# Mutating a minibinder against a GAF domain-containing protein

The starting design was a helical minibinder of 63 residues, and its target was a GAF domain-containing protein from Alphaproteobacteria. All structures and binding effects described here were computed and would need to be confirmed by experiment.

Target sequence: MVEYSKYNIDRSYDFWNILLQKCLDEDSVESALSVVTKAIIEILGDKSAHLKPGGLRDGETQYSVSAAVMISKEKKLNIFFAQQNFPDHQYRLKIPLDHGHPGIVVKNEQPLLLSNTDEHQDFKQILDTSRMGSSIYYPFFWKGQMLGQLICGSQARNTYRNLDLELIKPFAKIASLLWVSHNGSDTLTIEK

Starting binder sequence: MSKKSKITAEEMKKYLDENFSEEEIEDIKKRPPEIKRIVYFIIAANQGDFDPNNPELDKLVDE

Predicted complex (target, then binder):
């Protein structure tokens, strides 16, 4: 990385310029989206949620996951791309389009926030490793059509709150731009 | 207040107080300075303030 200029480069503008440059340096839609899904794990959520009462149950270890989850070409599946911290055997996860809370987001085309999944008995466990305690889902669009959604999950309850619905917005916009600019729909054709 | 110019530190604090819990605000303040800078910029940009020369956000980071 080139060392930054001494002229006021430590402003928040510099973060976005660096993030976008990292996306531009990637050769594939998935590697470009991975820049985004890594960033939202770092930026979003209460990083102390696992230390607060009710955050973790006995035996649970704090970890977070993220993905860009794309609607398949035939609109039958949600396909997980740019997965962060998923177990290796769940790479390129595919679930029915109507499955779980990702399915609800597809149906309603509105974000969802499950600050504490213990309060949501209809929450369906997607990861083989554990049942996430907090999750956030944010759809992204191109010219009014939903392409997919950004998903973050955390073991600790109350990791994601209303603030995170605000913070995820620019990342969702970047995800739509990356998908379209890299011809992401061609990747869906390859994924049978 | 200009719709597409600078948000002041006071306007940001008011927005935070009106839209988020005290716990959420305290959680922002506990983050490293580089993360606080990103968080405050996202909030400002969501309200239409994309000014790269707004030092008011630096004041918030320093608190």
């Amino acid at each position: 990385m080139v060392e930054y200029s001494k002229y006021n480069i430590d402003r928040s503008y510099d973060f976005w310029n660096i993030l976008l440059q990292k996306c531009l340096d990637e050769d594939s839609v998935e590697s470009a989206l991975s820049v985004v899904t890594k960033a939202i794990i770092e930026i979003l959520g209460d990083k102390s949620a696992h230390l607060k009462p009710g955050g973790l149950r006995d035996g649970e270890t704090q970890y977070s996951v993220s993905a860009a989850v794309m609607i398949s070409k035939e609109k039958k599946l949600n396909i997980f791309f740019a997965q962060q911290n998923f177990p290796d055997h769940q790479y390129r996860l595919k679930i029915p389009l109507d499955h779980g809370h990702p399915g609800i987001v597809v149906k309603n085309e509105q974000p969802l926030l499950l600050s504490n999944t213990d309060e949501h008995q209809d929450f369906k466990q997607i990861l083989d490793t554990s049942r996430m305690g907090s999750s956030i889902y944010y759809p992204f669009f191109w010219k009014g059509q939903m392409l997919g959604q950004l998903i973050c999950g955390s073991q600790a309850r109350n990791t994601y709150r209303n603030l995170d619905l605000e913070l995820i917005k620019p990342f969702a916009k970047i995800a739509s731009l990356l998908w379209v600019s890299h011809n992401g729909s061609d990747t869906l054709t390859i994924e049978k | 207040m200009s719709k597409k110019s600078k948000i002041t530190a006071e306007e940001m604090k008011k927005y935070l107080d009106e839209n988020f819990s005290e716990e959420e605000i305290e959680d922002i303040k506990k983050r490293p300075p580089e993360i606080k800078r990103i968080v405050y910029f996202i909030i400002a940009a969501n309200q239409g303030d994309f000014d790269p020369n707004n030092p008011e956000l630096d004041k918030l980071v320093d608190e």

The binder laid its third helix across a largely hydrophobic surface, with I38, V39, F41 and I42 covering target F15, W16, I43, L167, P170 and F171. On one side, acidic residues of binder helix 2 met target K52 and R161. On the other, binder R37, P52 and N53 reached the target stretch from D10 to Y13.

## 1. R37Y

The first mutant put tyrosine in place of R37, a helix 3 arginine that hydrogen-bonded to the backbone of target D10 and rested against D10 and S12. Predicted binding was greatly reduced, and the mutant could not be placed reliably on the target. Tyrosine probably could not reproduce the way a long, flexible arginine donates hydrogen bonds to a backbone.

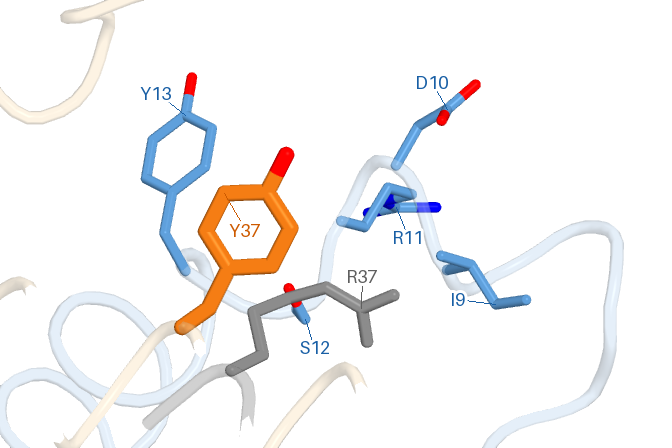
R37Y beside target I9 to Y13, with the old side chain in gray, the new one in orange and target residues in blue. In every panel, a dashed line is a polar contact in that particular model; the text follows the consensus of the predictions, so the two can differ.

## 2. E23D

E23, in binder helix 2, formed a salt bridge with target K52 while lying near the like-charged D46. Shortening it to aspartate was predicted to be neutral, and the starting design was kept. D23 only grazed target R161, while binder E24 gained contact with target L163. Losing an attraction and a repulsion together may have left the balance even.

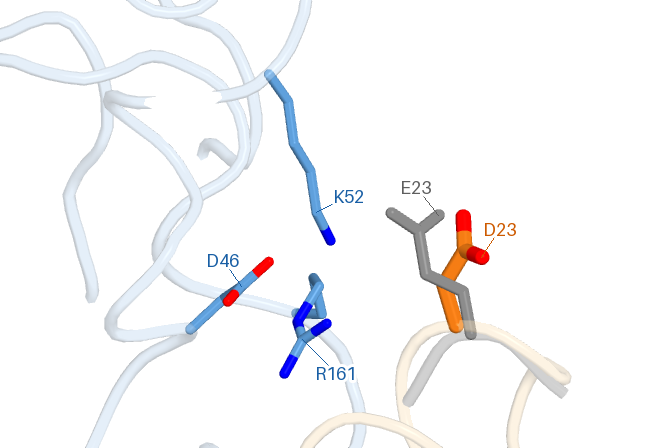
E23D with target D46, K52 and R161.

## 3. I43L

The binder's own I43, in helix 3, only brushed target L163, E166 and L167. With leucine there, the modelled interaction got stronger, and this mutant became the best design so far.

L43 settled against those same residues, although binder Y15 lost its hydrogen bond to target E166 and binder N46 lost its packing there. Leucine branches farther from the backbone than isoleucine, which probably brought its bulk closer to the target, and it also tends to suit helices better.

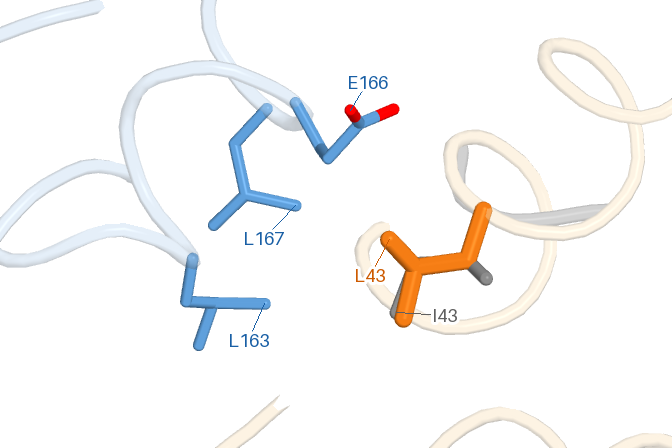
Binder I43L facing target L163, E166 and L167.

## 4. L57Q

On the I43L design, glutamine replaced L57, a helix 4 residue with no lasting target contact. The mutation was predicted to be deleterious and was dropped. Q57 made slight contact with target S12. Among other changes, binder R37 lost its hydrogen bond to the target D10 backbone and came near the positive target R11. The leucine may have supported the binder's own fold in a way a polar amide could not.

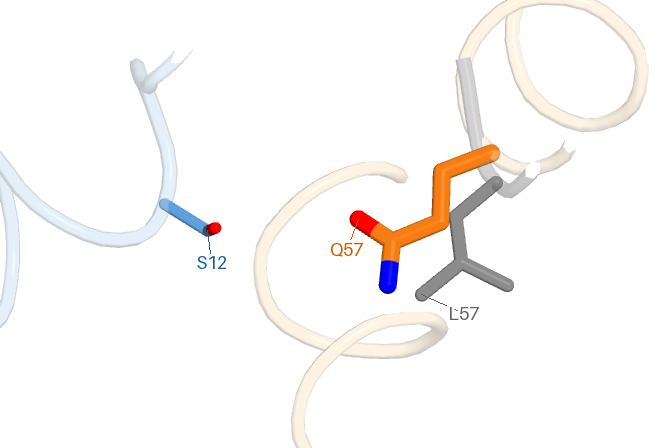
L57Q near target S12.

## 5. R37Y

In the I43L design, R37 hydrogen-bonded to the backbone of target I9 and D10 and lay along D10, R11 and S12. Changing it to tyrosine made the modelled interaction much weaker. No dependable binding arrangement emerged, consistent with the arginine anchoring the binder to this target loop.

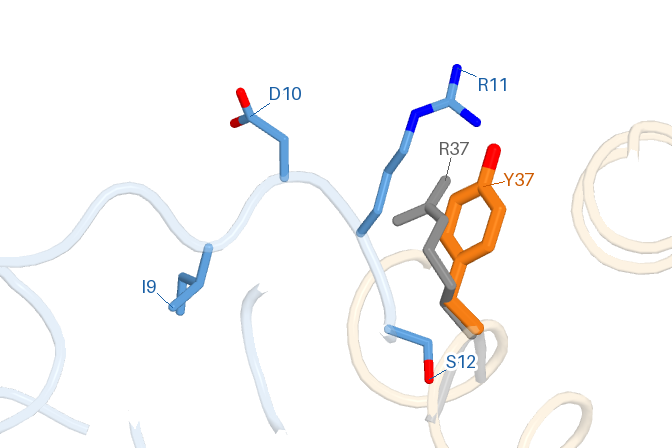
R37Y with target I9, D10, R11 and S12.

## 6. I28K

I28 in binder helix 2 rested against target L163, and this mutant exchanged it for lysine. Predicted binding was sharply reduced, and the binder's position became uncertain. A charged group is costly to shield from water, so lysine was probably a poor partner for the target's leucine.

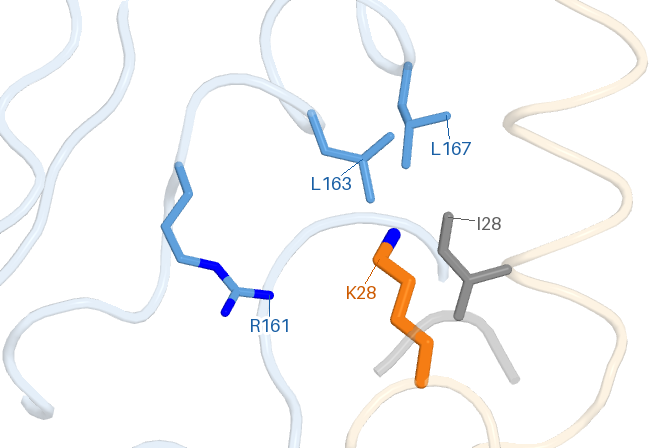
I28K laid onto the earlier design's pose, with target R161, L163 and L167.

## 7. R31F

R31, in the loop between binder helices 2 and 3, hydrogen-bonded to the backbone of target E42 and I43 and lay against target K47 despite their shared charge. Phenylalanine here was predicted to be strongly deleterious, and it gave no trustworthy complex. An aromatic ring removes the charge repulsion but cannot supply those hydrogen bonds, which probably mattered more.

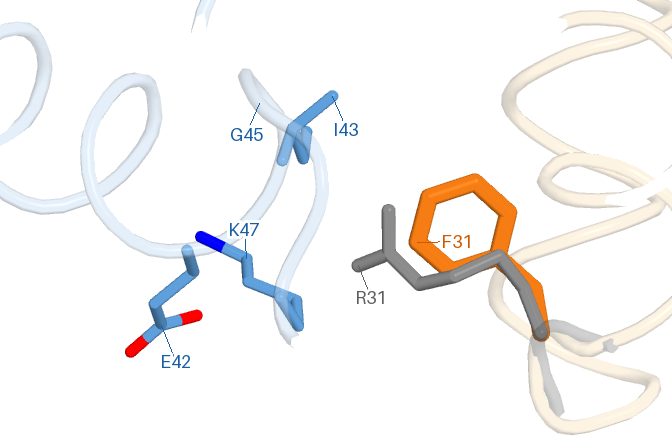
R31F alongside target E42, I43, G45 and K47.

## 8. D49F

D49 sat in the loop after binder helix 3, without any persistent target contact. When it became phenylalanine, predicted binding was improved, making I43L/D49F the best design so far. F49 did not engage the target steadily either, so the contacts did not explain the gain. An effect on the loop's shape or the binder's net charge was possible.

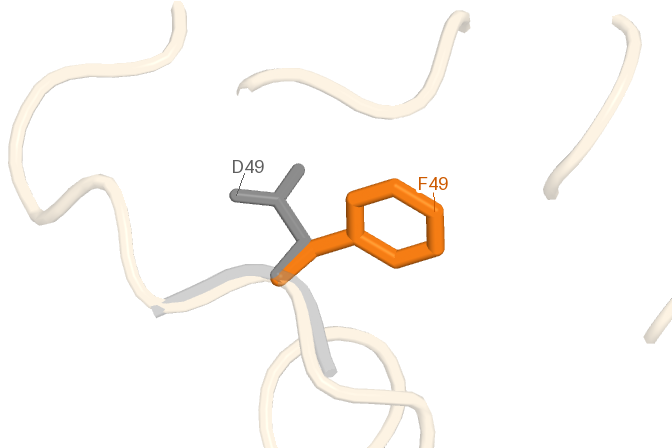
D49F, with no target residue close enough to be drawn.

## 9. R37Y

Tyrosine was next placed at position 37 of I43L/D49F, where arginine held the backbone of target I9 and D10 and touched D10 and R11. The modelled interaction got far weaker. The binder shifted, with Y37 lying against target S5, Y7, N8 and S12, and binder I38 parting from target I43. The new contacts apparently could not replace the arginine's backbone hydrogen bonds.

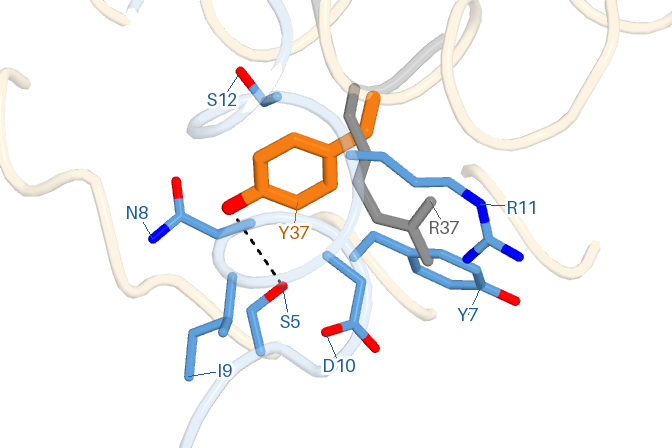
R37Y among target S5 and Y7 to S12.

## 10. L57Q

L57 had no regular target partner in I43L/D49F either. Its mutation to glutamine reduced predicted binding severely. Q57 formed no stable contact, yet the binder moved on the target, and its R37 lost both the hydrogen bond to target D10 and the contact with R11. This suggested an indirect effect, transmitted through the binder's structure.

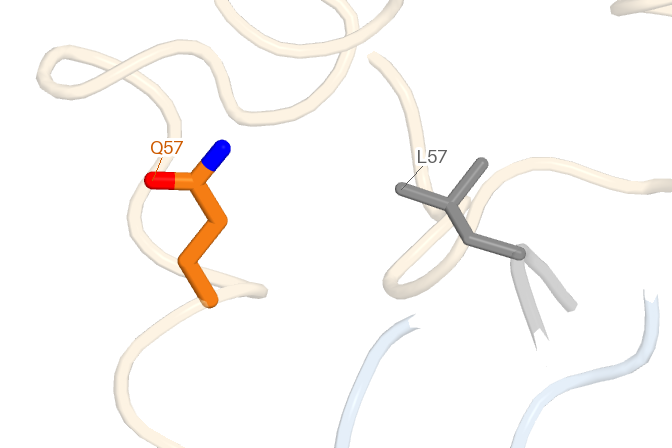
L57Q with the old binder laid onto the new pose and no target residue near enough to show.

## 11. P55E

Glutamate replaced P55, another helix 4 residue without sustained target contact. Predicted binding was essentially unchanged, and the mutation was not kept. E55 also stayed out of the interface, which probably explained why such different side chains were tolerated.

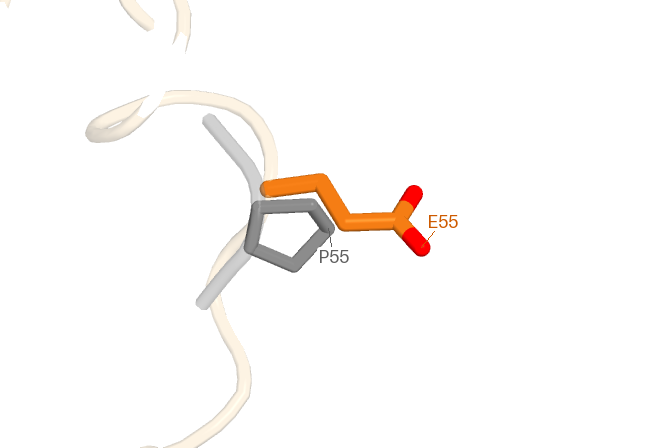
P55E, with no target residue within drawing distance.

## 12. F41V

The ring of F41, in binder helix 3, lay against target S12 and W16. Trimming it to valine made the modelled interaction weaker. V41 scarcely reached W16, binder E34 lost contact with target S5 and I9, and binder R37 lost its hydrogen bond to I9. The smaller side chain probably left a gap that loosened the neighboring interface too.

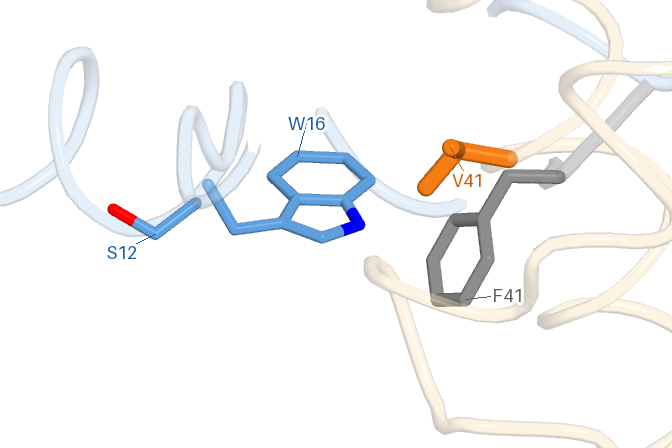
F41V opposite target S12 and W16.

## 13. P52F

P52, in the loop before binder helix 4, touched target Y13 and made a backbone hydrogen bond to target S12. Phenylalanine at this position was predicted to be beneficial, and I43L/D49F/P52F became the best design so far.

F52 kept the same partners, so the reason was not evident from the contacts alone. Its larger aromatic surface may have covered Y13 better, or removing proline may have relaxed the loop.

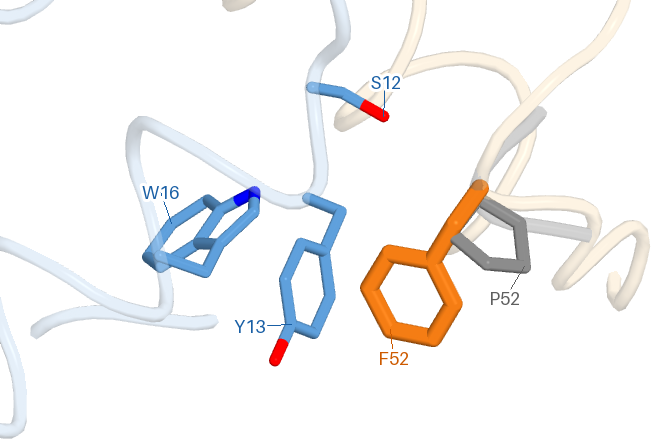
P52F with target S12, Y13 and W16.

## 14. I42M

In the triple mutant, I42 of helix 3 nestled among target W16, L167 and P170. Substituting methionine reduced predicted binding drastically and left the binder without a well-defined position. Both residues are hydrophobic, so shape was the likely issue, with this site favoring compact, branched isoleucine over a longer, more flexible chain.

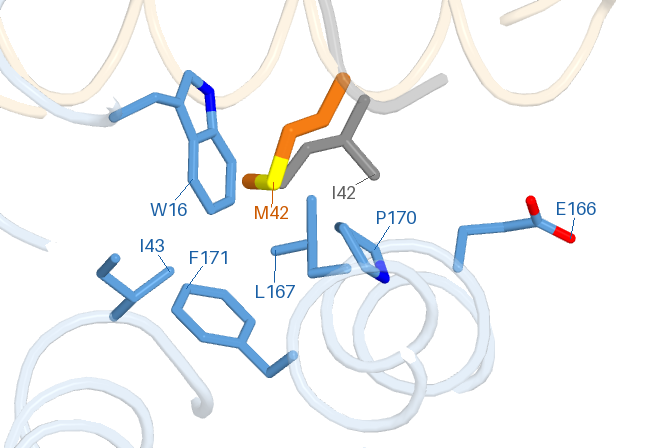
I42M surrounded by target W16, I43, E166, L167, P170 and F171.

## 15. L57Q

This mutant added L57Q to I43L/D49F/P52F, in which the leucine still lacked a consistent target contact. The change was predicted to be highly deleterious. Q57 found no steady partner, while binder E23 and D27 lost their salt bridges to target K52. The lost contacts varied between backgrounds, but glutamine fared worse in each, in keeping with a structural role for L57.

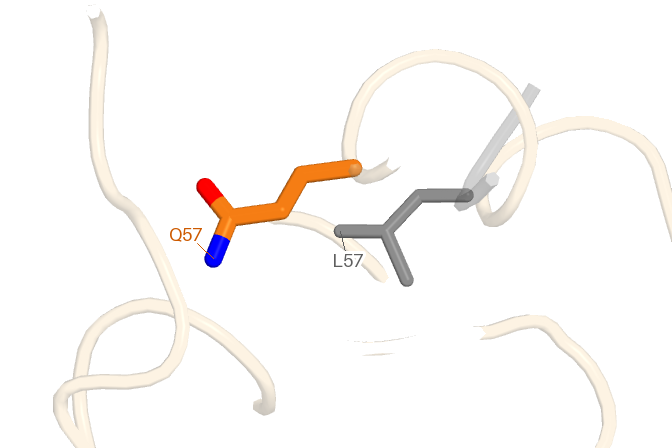
L57Q, showing the old binder laid onto the new pose, with no target residue close enough to appear.

## 16. R37Y

R37 of the triple mutant still hydrogen-bonded to the backbone of target I9 and D10 and leaned on D10 and R11. With tyrosine in its place, the modelled interaction got much weaker. The binder shifted, Y37 again met target S5, Y7, N8 and S12, and binder D27 and I38 lost their contacts with target K52 and I43, respectively. Improvements elsewhere had apparently not relieved the dependence on arginine.

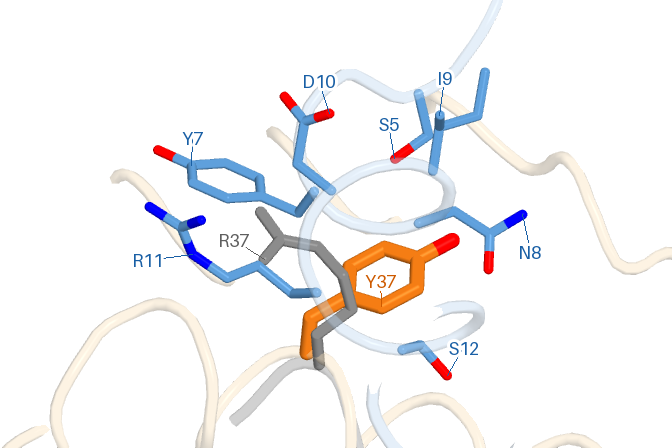
R37Y next to target S5 and Y7 to S12.

## 17. D27Y

D27, in binder helix 2, formed salt bridges with target K52 and R161, close to the acidic target D46. Predicted binding was reduced when it became tyrosine, and the mutation was dropped. Y27 spread over target G45, D46, R161 and L163 and hydrogen-bonded to D164, while binder E23 gained a salt bridge to R161. The aspartate's charge pairing was probably worth more than this broader contact.

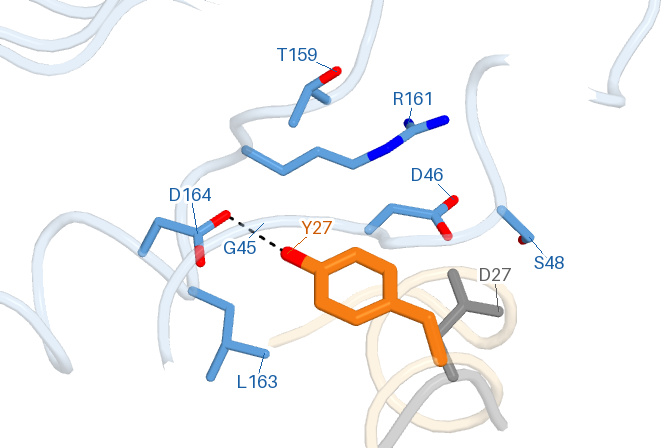
D27Y with target G45, D46, S48, T159, R161, L163 and D164.

## The final design

The best design overall was I43L/D49F/P52F. Its interface was modelled with confidence, and its predicted binding was greatly improved over the starting design.

Final binder sequence: MSKKSKITAEEMKKYLDENFSEEEIEDIKKRPPEIKRIVYFILAANQGFFDFNNPELDKLVDE

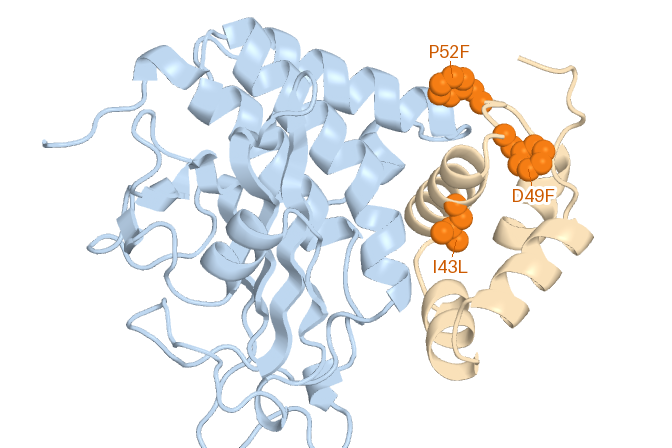
The whole final complex, with the target in pale blue, the binder in pale orange and the I43L/D49F/P52F side chains as orange spheres.

## What this target wants from a binder

The predictions favored a closely fitted hydrophobic face on binder helix 3. Alongside I38 and V39, which were never varied, that meant a large ring at 41 against target W16, isoleucine at 42 among W16, L167 and P170, and leucine at 43 against L163, E166 and L167. Nearby, they favored nonpolar I28 against target L163 and phenylalanine at 52 against target Y13.

Around that face, they favored arginines at binder positions 31 and 37 to hydrogen-bond with the target backbone, and an acidic residue at 27 to pair with target K52 and R161. Binder F49 and L57 were also preferred, although neither made steady contact with the target.

The changes to avoid, according to the predictions, were aromatic replacements for binder D27, R31 or R37, lysine at 28, a small side chain at 41, methionine at 42 and glutamine at 57.